Substitutions in a minibinder against a Shewanella N-acetyltransferase domain-containing protein

The binder, a helical protein of 68 residues, covered a surface of the Shewanella N-acetyltransferase domain-containing protein made up of a helix, neighbouring strands and a loop. This surface mixed hydrophobic and aromatic side chains with charged ones, many of them acidic.

Target sequence: MQVRCADIHDVAVIKTLEKLAVSDEFSDIELRHGISGDFFDEQQLNTLIKQRAIWLIFDNQIALGYLVFARFEFHLKNPLYKQLQQRYQHDEVALDWRSLHVCGPVWLDNRARGTGAFKQLYDAAETEANGQVIALIADHNERSIKAHCQHAKMRIVDFQTLAGRDFYLLLAD

Starting binder sequence: GMTEFEKILLVGLVNFIDEILAAKTQASKKRRLEKLKLVYSRIEKHSKNPEAREEAGRLVEEAEKIVN

Modelled complex:
């Protein structure tokens, strides 16, 4: 399978993958569900593409998944991430909010699961970034938590109730 | 034996204990202890593994001893 950074010609493919992710109960799209819109709008997608923050994985010509790997600043319009930052105590695990990246949302088609696809996406995205990476994962999403710990070498550093829902905060540094 | 998820949660409890030991104020230690207890409650509520539950309980007792 091949991994590459998305460009402006991939917007339609990304939107298709986002729709598939919503129908999949094990996706990370849940982080957006309780706030507004289950999808990034076109302006958000264009911003992410300009920042090289969307990575795609293909089997030949067929897109099988995506990973969003943006700086934390992009996510501050999302009330969950804003609340996370506001509640985070500076005298705990030190986070550099200005430079860290957020791993997610991520989605993989069933054909790509168990093939190392998440690791391929993460490694490609992480190679172009330096510094800390966090993931905010709903407490029931055991599959995603395991994947991040196993393949992105993350660890649990916090537990937060945000907008009435429970989340683990994972960190790689 | 323990599931991989149970091991990940137990490592999380150990990380909280390390942070409690490193914390400079009692207020910070208490905040980390409360977070540790929330993760413990997930293990207690959802794990059926006696070894995982026993180890999580031991870590909570150790954390409480350090803070109190």
């Amino acid at each position: 399978m091949q991994v590459r950074c998305a460009d402006i010609h991939d917007v339609a493919v990304i939107k298709t993958l986002e729709k598939l992710a919503v129908s999949d109960e094990f996706s990370d799209i849940e982080l957006r569900h309780g706030i507004s819109g289950d999808f990034f709008d076109e302006q958000q997608l264009n911003t992410l593409i300009k920042q090289r923050a969307i990575w795609l994985i293909f089997d030949n010509q067929i897109a099988l998944g995506y990973l969003v790997f943006a700086r934390f600043e992009f996510h501050l319009k999302n009330p969950l991430y804003k609340q996370l930052q506001q509640r985070y105590q500076h005298d705990e695990v030190a986070l550099d909010w200005r430079s860290l990246h957020v791993c997610g949302p991520v989605w993989l088609d069933n054909r790509a699961r168990g093939t190392g696809a998440f690791k391929q996406l993460y490694d490609a995205a992480e190679t172009e970034a330096n510094g800390q990476v966090i993931a905010l994962i709903a407490d029931h999403n055991e599959r995603s938590i395991k994947a991040h710990c196993q393949h992105a070498k993350m660890r649990i550093v916090d537990f937060q109730t945000l907008a009435g829902r429970d989340f683990y905060l994972l960190l790689a540094d | 034996g323990m599931t991989e998820f149970e091991k990940i949660l137990l490592v999380g409890l150990v990380n909280f204990i390390d942070e409690i030991l490193a914390a400079k104020t009692q207020a910070s230690k208490k905040r980390r202890l409360e977070k540790l207890k929330l993760v413990y409650s997930r293990i207690e509520k959802h794990s059926k593994n006696p070894e995982a539950r026993e180890e999580a309980g031991r870590l909570v007792e150790e954390a409480e001893k350090i803070v109190n």

All structures and changes in binding were computed, and none was measured. Each mutant was made from the best design so far, called the template, and compared with it. Substitutions always refer to the binder.

1. R31E and K35R changed the second helix, where Arg31 had formed salt bridges with target Asp91 and Glu92, and Lys35 had paired with target Asp158 and hydrogen-bonded to the backbone of Phe159. The predicted affinity of this mutant trailed far behind the template's. Glu31 placed a negative charge near target Asp91, while Arg35 kept the salt bridge but lost the backbone bond. Either the repulsion or the missing bond could have contributed.

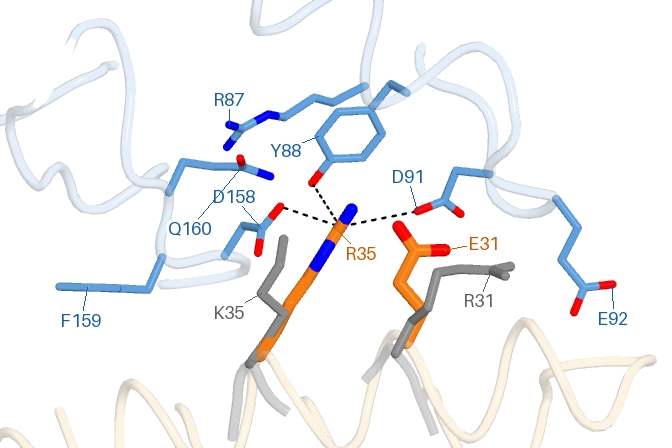
K35R and R31E near target Asp91, Glu92, Asp158 and Phe159, with old side chains in gray, new ones in orange and target residues in blue. In every panel, a dashed line is a polar contact in that particular model; some don't hold up in repeat predictions, and the text doesn't count them.

2. I8L and N15T changed the first helix, where Ile8 had rested against target Lys146 and Cys149, and Asn15 had grazed target Arg155 and Ile156. The modelled hold on the target was much looser. Leu8 kept the same partners and Thr15 remained marginal, although binder Arg32 lost its salt bridge to target Glu92. The contacts at the substituted positions did not explain so large a loss.

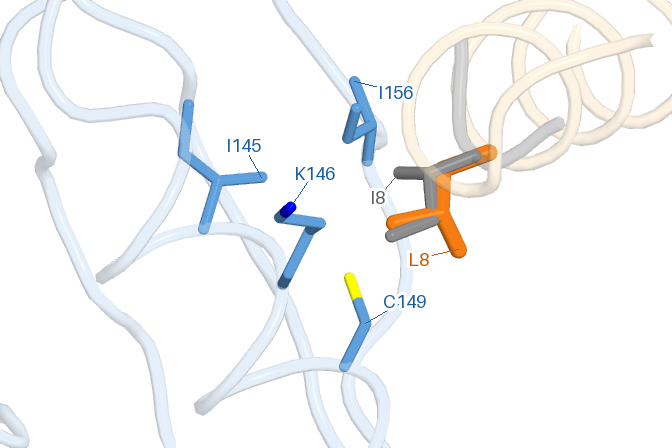
I8L beside target Ile145, Lys146, Cys149 and Ile156.

3. K35Q put a neutral amide in place of the lysine that had engaged target Asp158 and the Phe159 backbone. According to the model, it likely diminished binding greatly. Gln35 only brushed the strand, making neither the salt bridge nor the hydrogen bond, and binder Arg31 and Arg32 lost their salt bridges to target Glu92. A firm polar attachment at position 35 probably helped to seat the second helix.

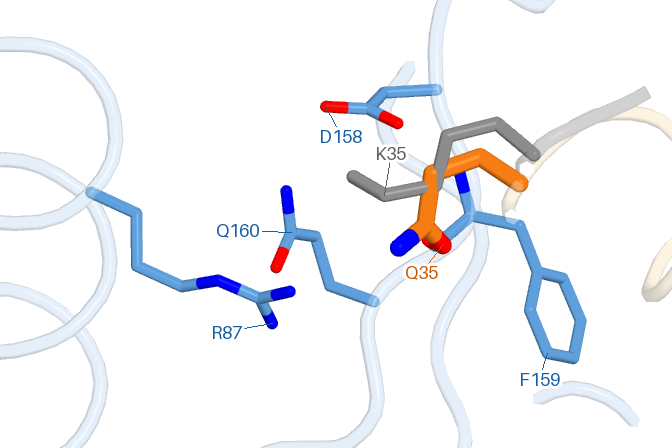
K35Q beside target Asp158, Phe159 and Gln160.

4. F5L and E19A replaced Phe5, which had lain against target Glu142, Ile145 and Lys146, and Glu19, which had touched target Val93. Introduced together, they were predicted to impair binding. Leu5 reached the same residues as the ring had, Ala19 made no lasting contact, and binder Arg32 lost its hydrogen bond to the backbone of target Val157. Leucine may have filled the site less well, but this mutant alone could not separate the two substitutions.

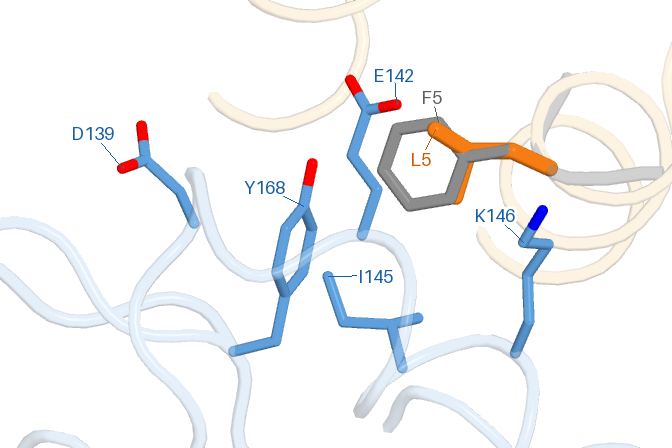
F5L among target Glu142, Ile145, Lys146 and Tyr168.

5. G12D added a charged side chain where Gly12 had scarcely reached target Ile156, and L38A shortened a leucine that had leaned on target Phe159. The computed affinity fell far below that of the template. The model could not place this mutant reliably on the target, so its contacts were unknown. Crowding an aspartate against a hydrophobic residue and uncovering the aromatic ring were both plausible causes.

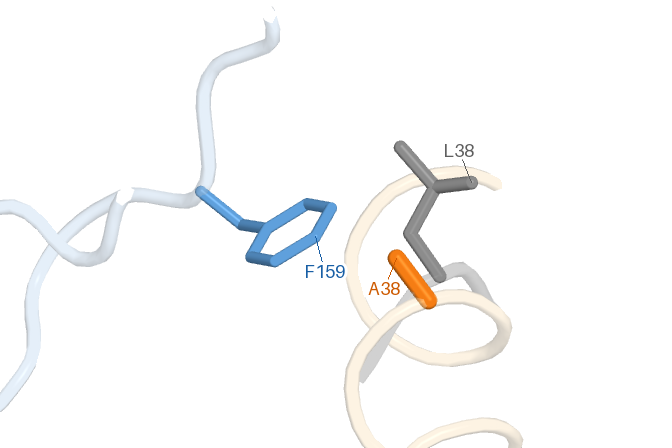
L38A and target Phe159.

6. E19A alone trimmed the glutamate that had touched target Val93. The predicted hold was neither appreciably tighter nor looser. Ala19 only skimmed target Glu92, with which binder Arg31 no longer formed a salt bridge. Glu19 therefore seemed to contribute little, pointing to F5L as the likelier source of the loss in mutant 4.

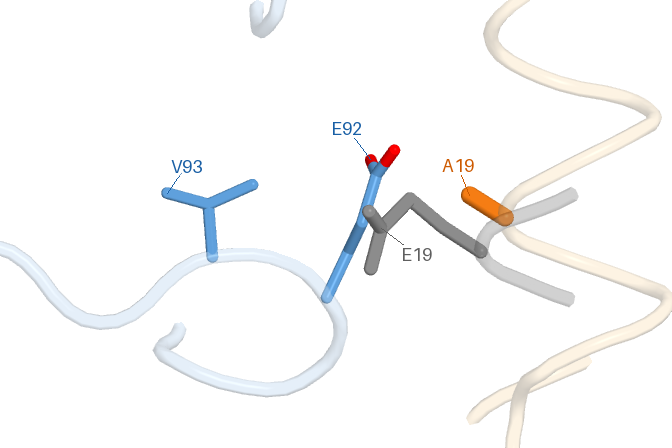
E19A near target Glu92 and Val93.

7. E19N and S28N altered residues facing the target loop, where Glu19 had met target Val93 and Ser28 had hydrogen-bonded to target Asp91. By the model's account, the pair likely had little effect on binding. Asn28 and the backbone of binder Lys24 and Thr25 formed hydrogen bonds to target Glu92, while binder Arg31 gave up its salt bridges to the loop. One set of polar contacts appeared to have been traded for another of similar worth.

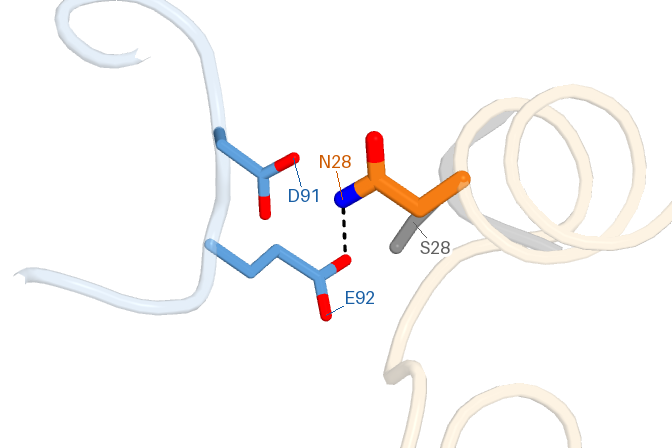
S28N beside target Asp91 and Glu92.

8. E19Y placed an aromatic ring at the contact with target Val93, and R32K replaced an arginine that had paired with target Glu92 and bonded to the Val157 backbone. In this binder, the substitutions improved predicted binding, and the mutant became the template. Tyr19 lay against target His90 and Val93 and hydrogen-bonded to Arg155. Lys32 kept the salt bridge to target Glu92 and also reached His90. Fuller packing against the loop probably helped, though neither substitution could be credited alone.

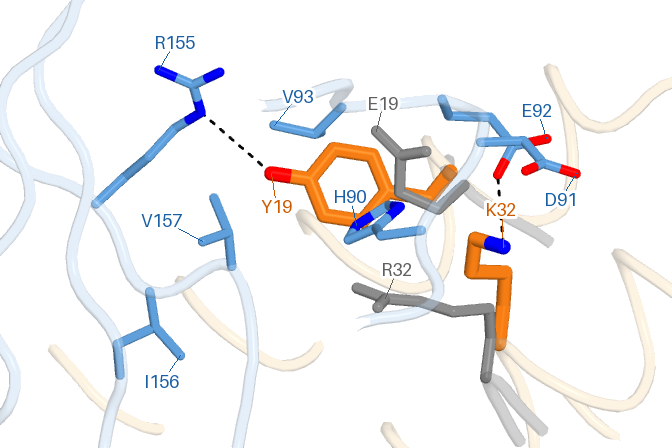
E19Y and R32K among target His90, Glu92, Val93 and Arg155.

9. K32R restored arginine where Lys32 had contacted target His90 and Glu92, and L38W enlarged the leucine on target Phe159. The expected affinity trailed that of the template. Arg32 kept the salt bridge and bonded to the backbone of target Asp91, but no longer packed against His90 or Glu92. Trp38 spread over target Phe159, Asp166 and Tyr168. Poorer loop packing or the bulk of the indole may have outweighed the added contacts.

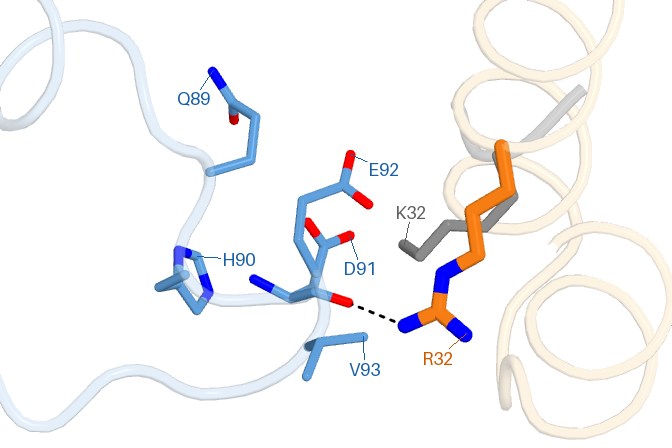
K32R beside target His90, Asp91 and Glu92.

10. R42K exchanged one basic residue for another where Arg42, in this template, had touched target Phe159 and paired with Asp166. The computed hold on the target tightened, and the substitution was carried forward. Lys42 stayed on target Phe159 and formed salt bridges with both Asp139 and Asp166. Binder Phe16 and Val39 also regained contact with target Asp158 and Tyr168, respectively. The compact amine probably fitted between the carboxylates better than the broad guanidinium group had.

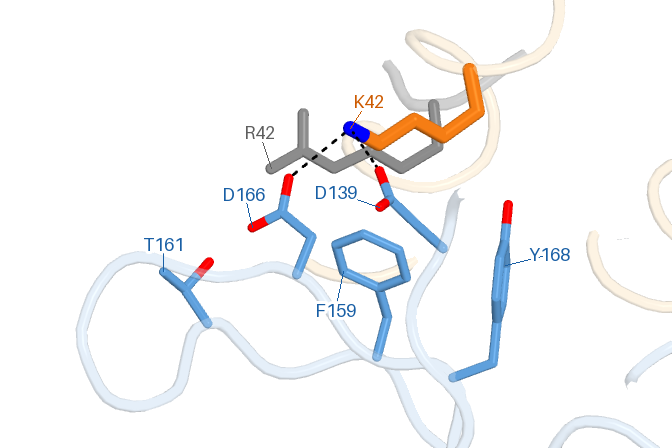
R42K among target Asp139, Phe159 and Asp166.

11. L9F enlarged a leucine that had sat against target Tyr168. The model indicated that this likely weakened binding by a wide margin. Phe9 kept that contact and reached target Ile145, but binder Phe5 lost its own contact with Ile145, and binder Lys35 lost its bond to the target backbone. The ring may have competed with Phe5 for space and shifted the binder.

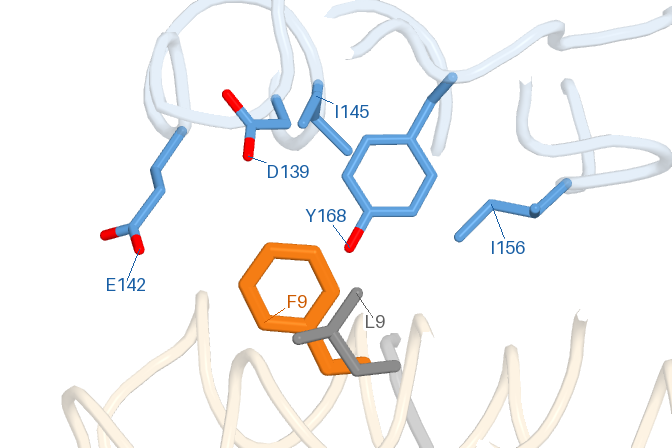
L9F near target Ile145, Ile156 and Tyr168.

12. E4D shortened a glutamate that had hardly reached target Lys146 and Gln150, and L38E put a charge on the contact with target Phe159. Together they left predicted binding about the same, and neither was kept. Asp4 gained a salt bridge to target Lys146 and a hydrogen bond to Gln150. Glu38 still lay on target Phe159 but came close to the similarly charged Asp166. The new attraction and repulsion may have cancelled.

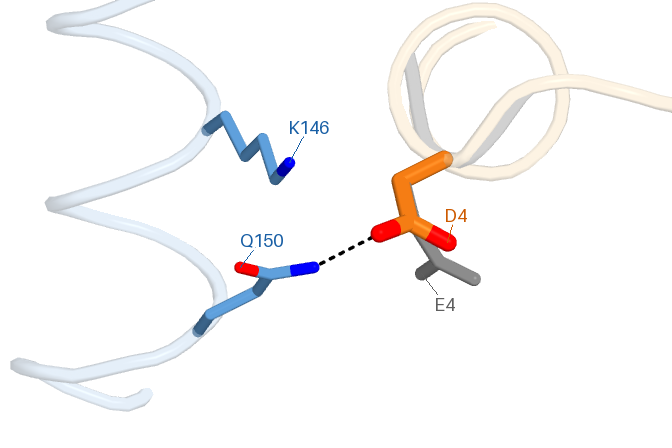
E4D beside target Lys146 and Gln150.

13. G12A added a methyl group where Gly12 had grazed target Ile156, and L38M replaced the leucine on target Phe159. The predicted affinity exceeded the template's, and both substitutions were retained. Ala12 now packed against target Ile156, while Met38 maintained the contact with Phe159. Alanine may have filled a small gap and steadied the helix, and flexible methionine may have suited the ring, but their contributions were not separated.

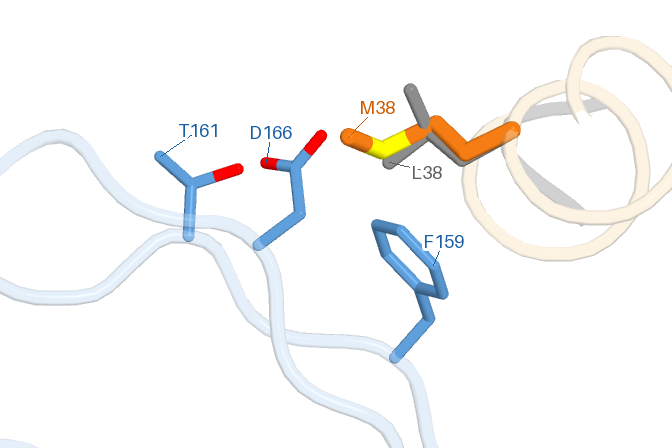
L38M near target Phe159, Thr161 and Asp166.

14. V39D put a carboxylate in place of the valine resting on target Phe159. The modelled hold became far looser. Asp39 made only glancing contact with target Phe159 and Tyr168. The likely reason was lost hydrophobic packing, together with the cost of drawing a charged group out of water beside aromatic rings.

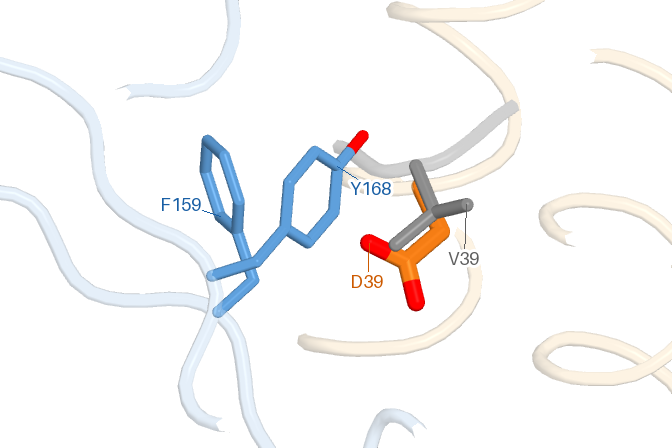
V39D beside target Phe159 and Tyr168.

15. Y19W enlarged the ring lying on target His90 and Val93, and K35E reversed the charge of the lysine that had engaged target Asp158 and the Phe159 backbone. Judging from the model, binding was likely little changed, and the template stayed as it was. Trp19 extended its packing to target Glu92 and Val157. Glu35 faced the like charge of target Asp158, yet packed along the strand and kept the backbone bond that Arg35 and Gln35 had lost. That bond may have mattered more than the charge, or the tryptophan may have offset a penalty.

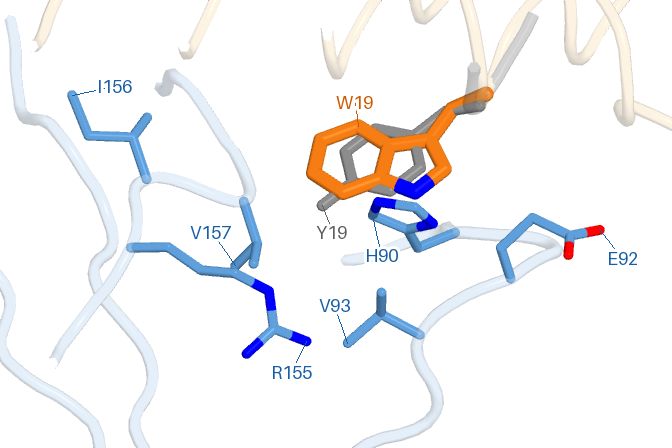
Y19W among target His90, Glu92, Val93 and Val157.

16. F5Y added a hydroxyl to the ring on target Glu142, Ile145 and Lys146, and M38I replaced the methionine on target Phe159. When introduced into the template, they impaired computed binding. Tyr5 hydrogen-bonded to target Tyr168 and the Asp139 backbone but left Lys146, while Ile38 stayed on target Phe159. The new bonds may not have repaid burial of the hydroxyl, or the branched isoleucine may have suited the helix less well.

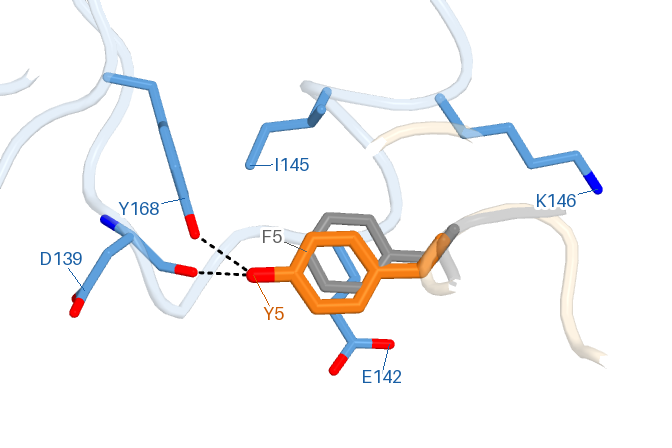
F5Y among target Asp139, Glu142, Ile145, Lys146 and Tyr168.

17. F5W and F16M replaced Phe5, on target Glu142, Ile145 and Lys146, and Phe16, on target Asp158. The predicted affinity lagged far behind that of the template. Trp5 retained only target Glu142, whereas Met16 kept its partner. Binder Tyr19 also lost target His90, and binder Lys35 lost its backbone bond. The indole was probably too large for the site, although a cost from Met16 could not be excluded.

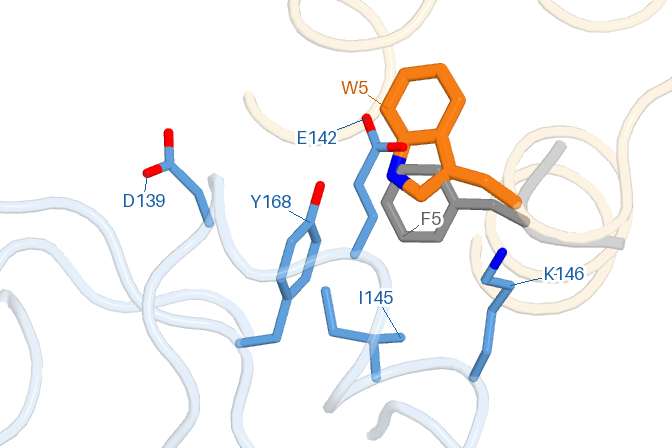
F5W near target Glu142, Ile145 and Lys146.

18. F5L and Y19S removed the rings of Phe5, which had covered target Glu142, Ile145 and Lys146, and Tyr19, which had covered target His90 and Val93. The expected hold on the target was looser. Leu5 again kept the same neighbours, Ser19 merely brushed target Glu92, and binder Lys35 lost its backbone bond. Reduced packing at either position could have accounted for the result.

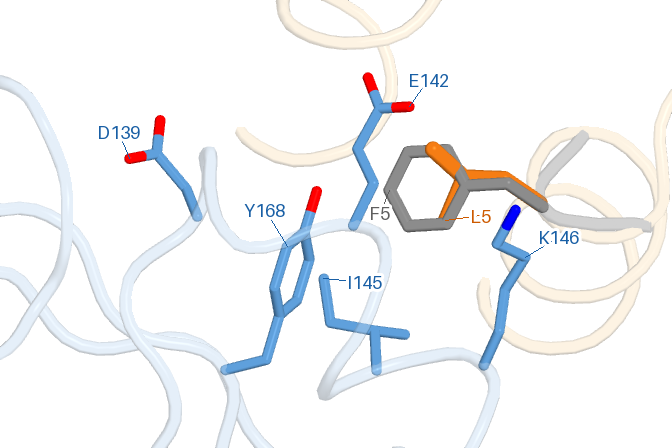
F5L beside target Glu142, Ile145 and Lys146.

The best design overall was mutant 13, which carried G12A, E19Y, R32K, L38M and R42K. It was predicted to bind far better than the starting design, and its interface was modelled with confidence.

Final binder sequence: GMTEFEKILLVALVNFIDYILAAKTQASKKRKLEKLKMVYSKIEKHSKNPEAREEAGRLVEEAEKIVN

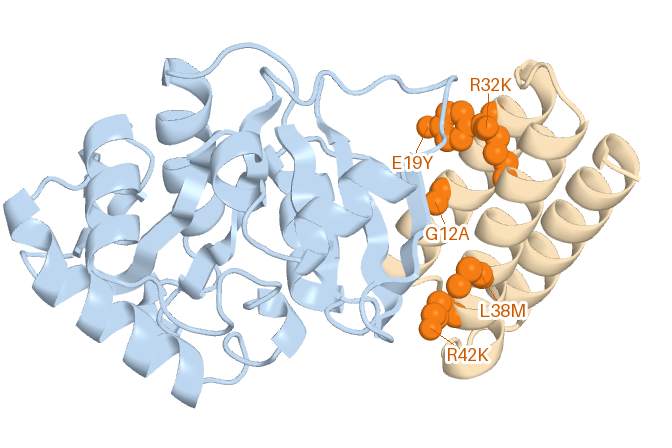
The whole final complex, with the target in pale blue, the binder in pale orange and the side chains that differ from the start as orange spheres.

On the binder's first helix, the predictions favored closely fitted hydrophobic side chains: Phe5 and Ile8 against the target helix, Leu9 on target Tyr168, a small Ala12 on target Ile156, and Phe16 over target Asp158. At the target loop, they favored an aromatic residue at binder position 19 against His90 and Val93, together with binder Lys32 paired with Glu92. On the second helix, they favored hydrophobic Met38 and Val39 around target Phe159, with Lys35 bonded to that residue's backbone and Lys42 bridging target Asp139 and Asp166.

The clearest things to avoid, each predicted from a single substitution, were a bulky ring at binder position 9, an acid at 39, and a side chain at 35 that let go of the target strand. Every replacement of Phe5 also lowered predicted binding, as did acids at 12 and 31, though always alongside a second substitution. Extra hydrogen bonds or larger side chains did not reliably help. Overall, the predictions favored snug packing, with lysines placed to reach the target's carboxylates.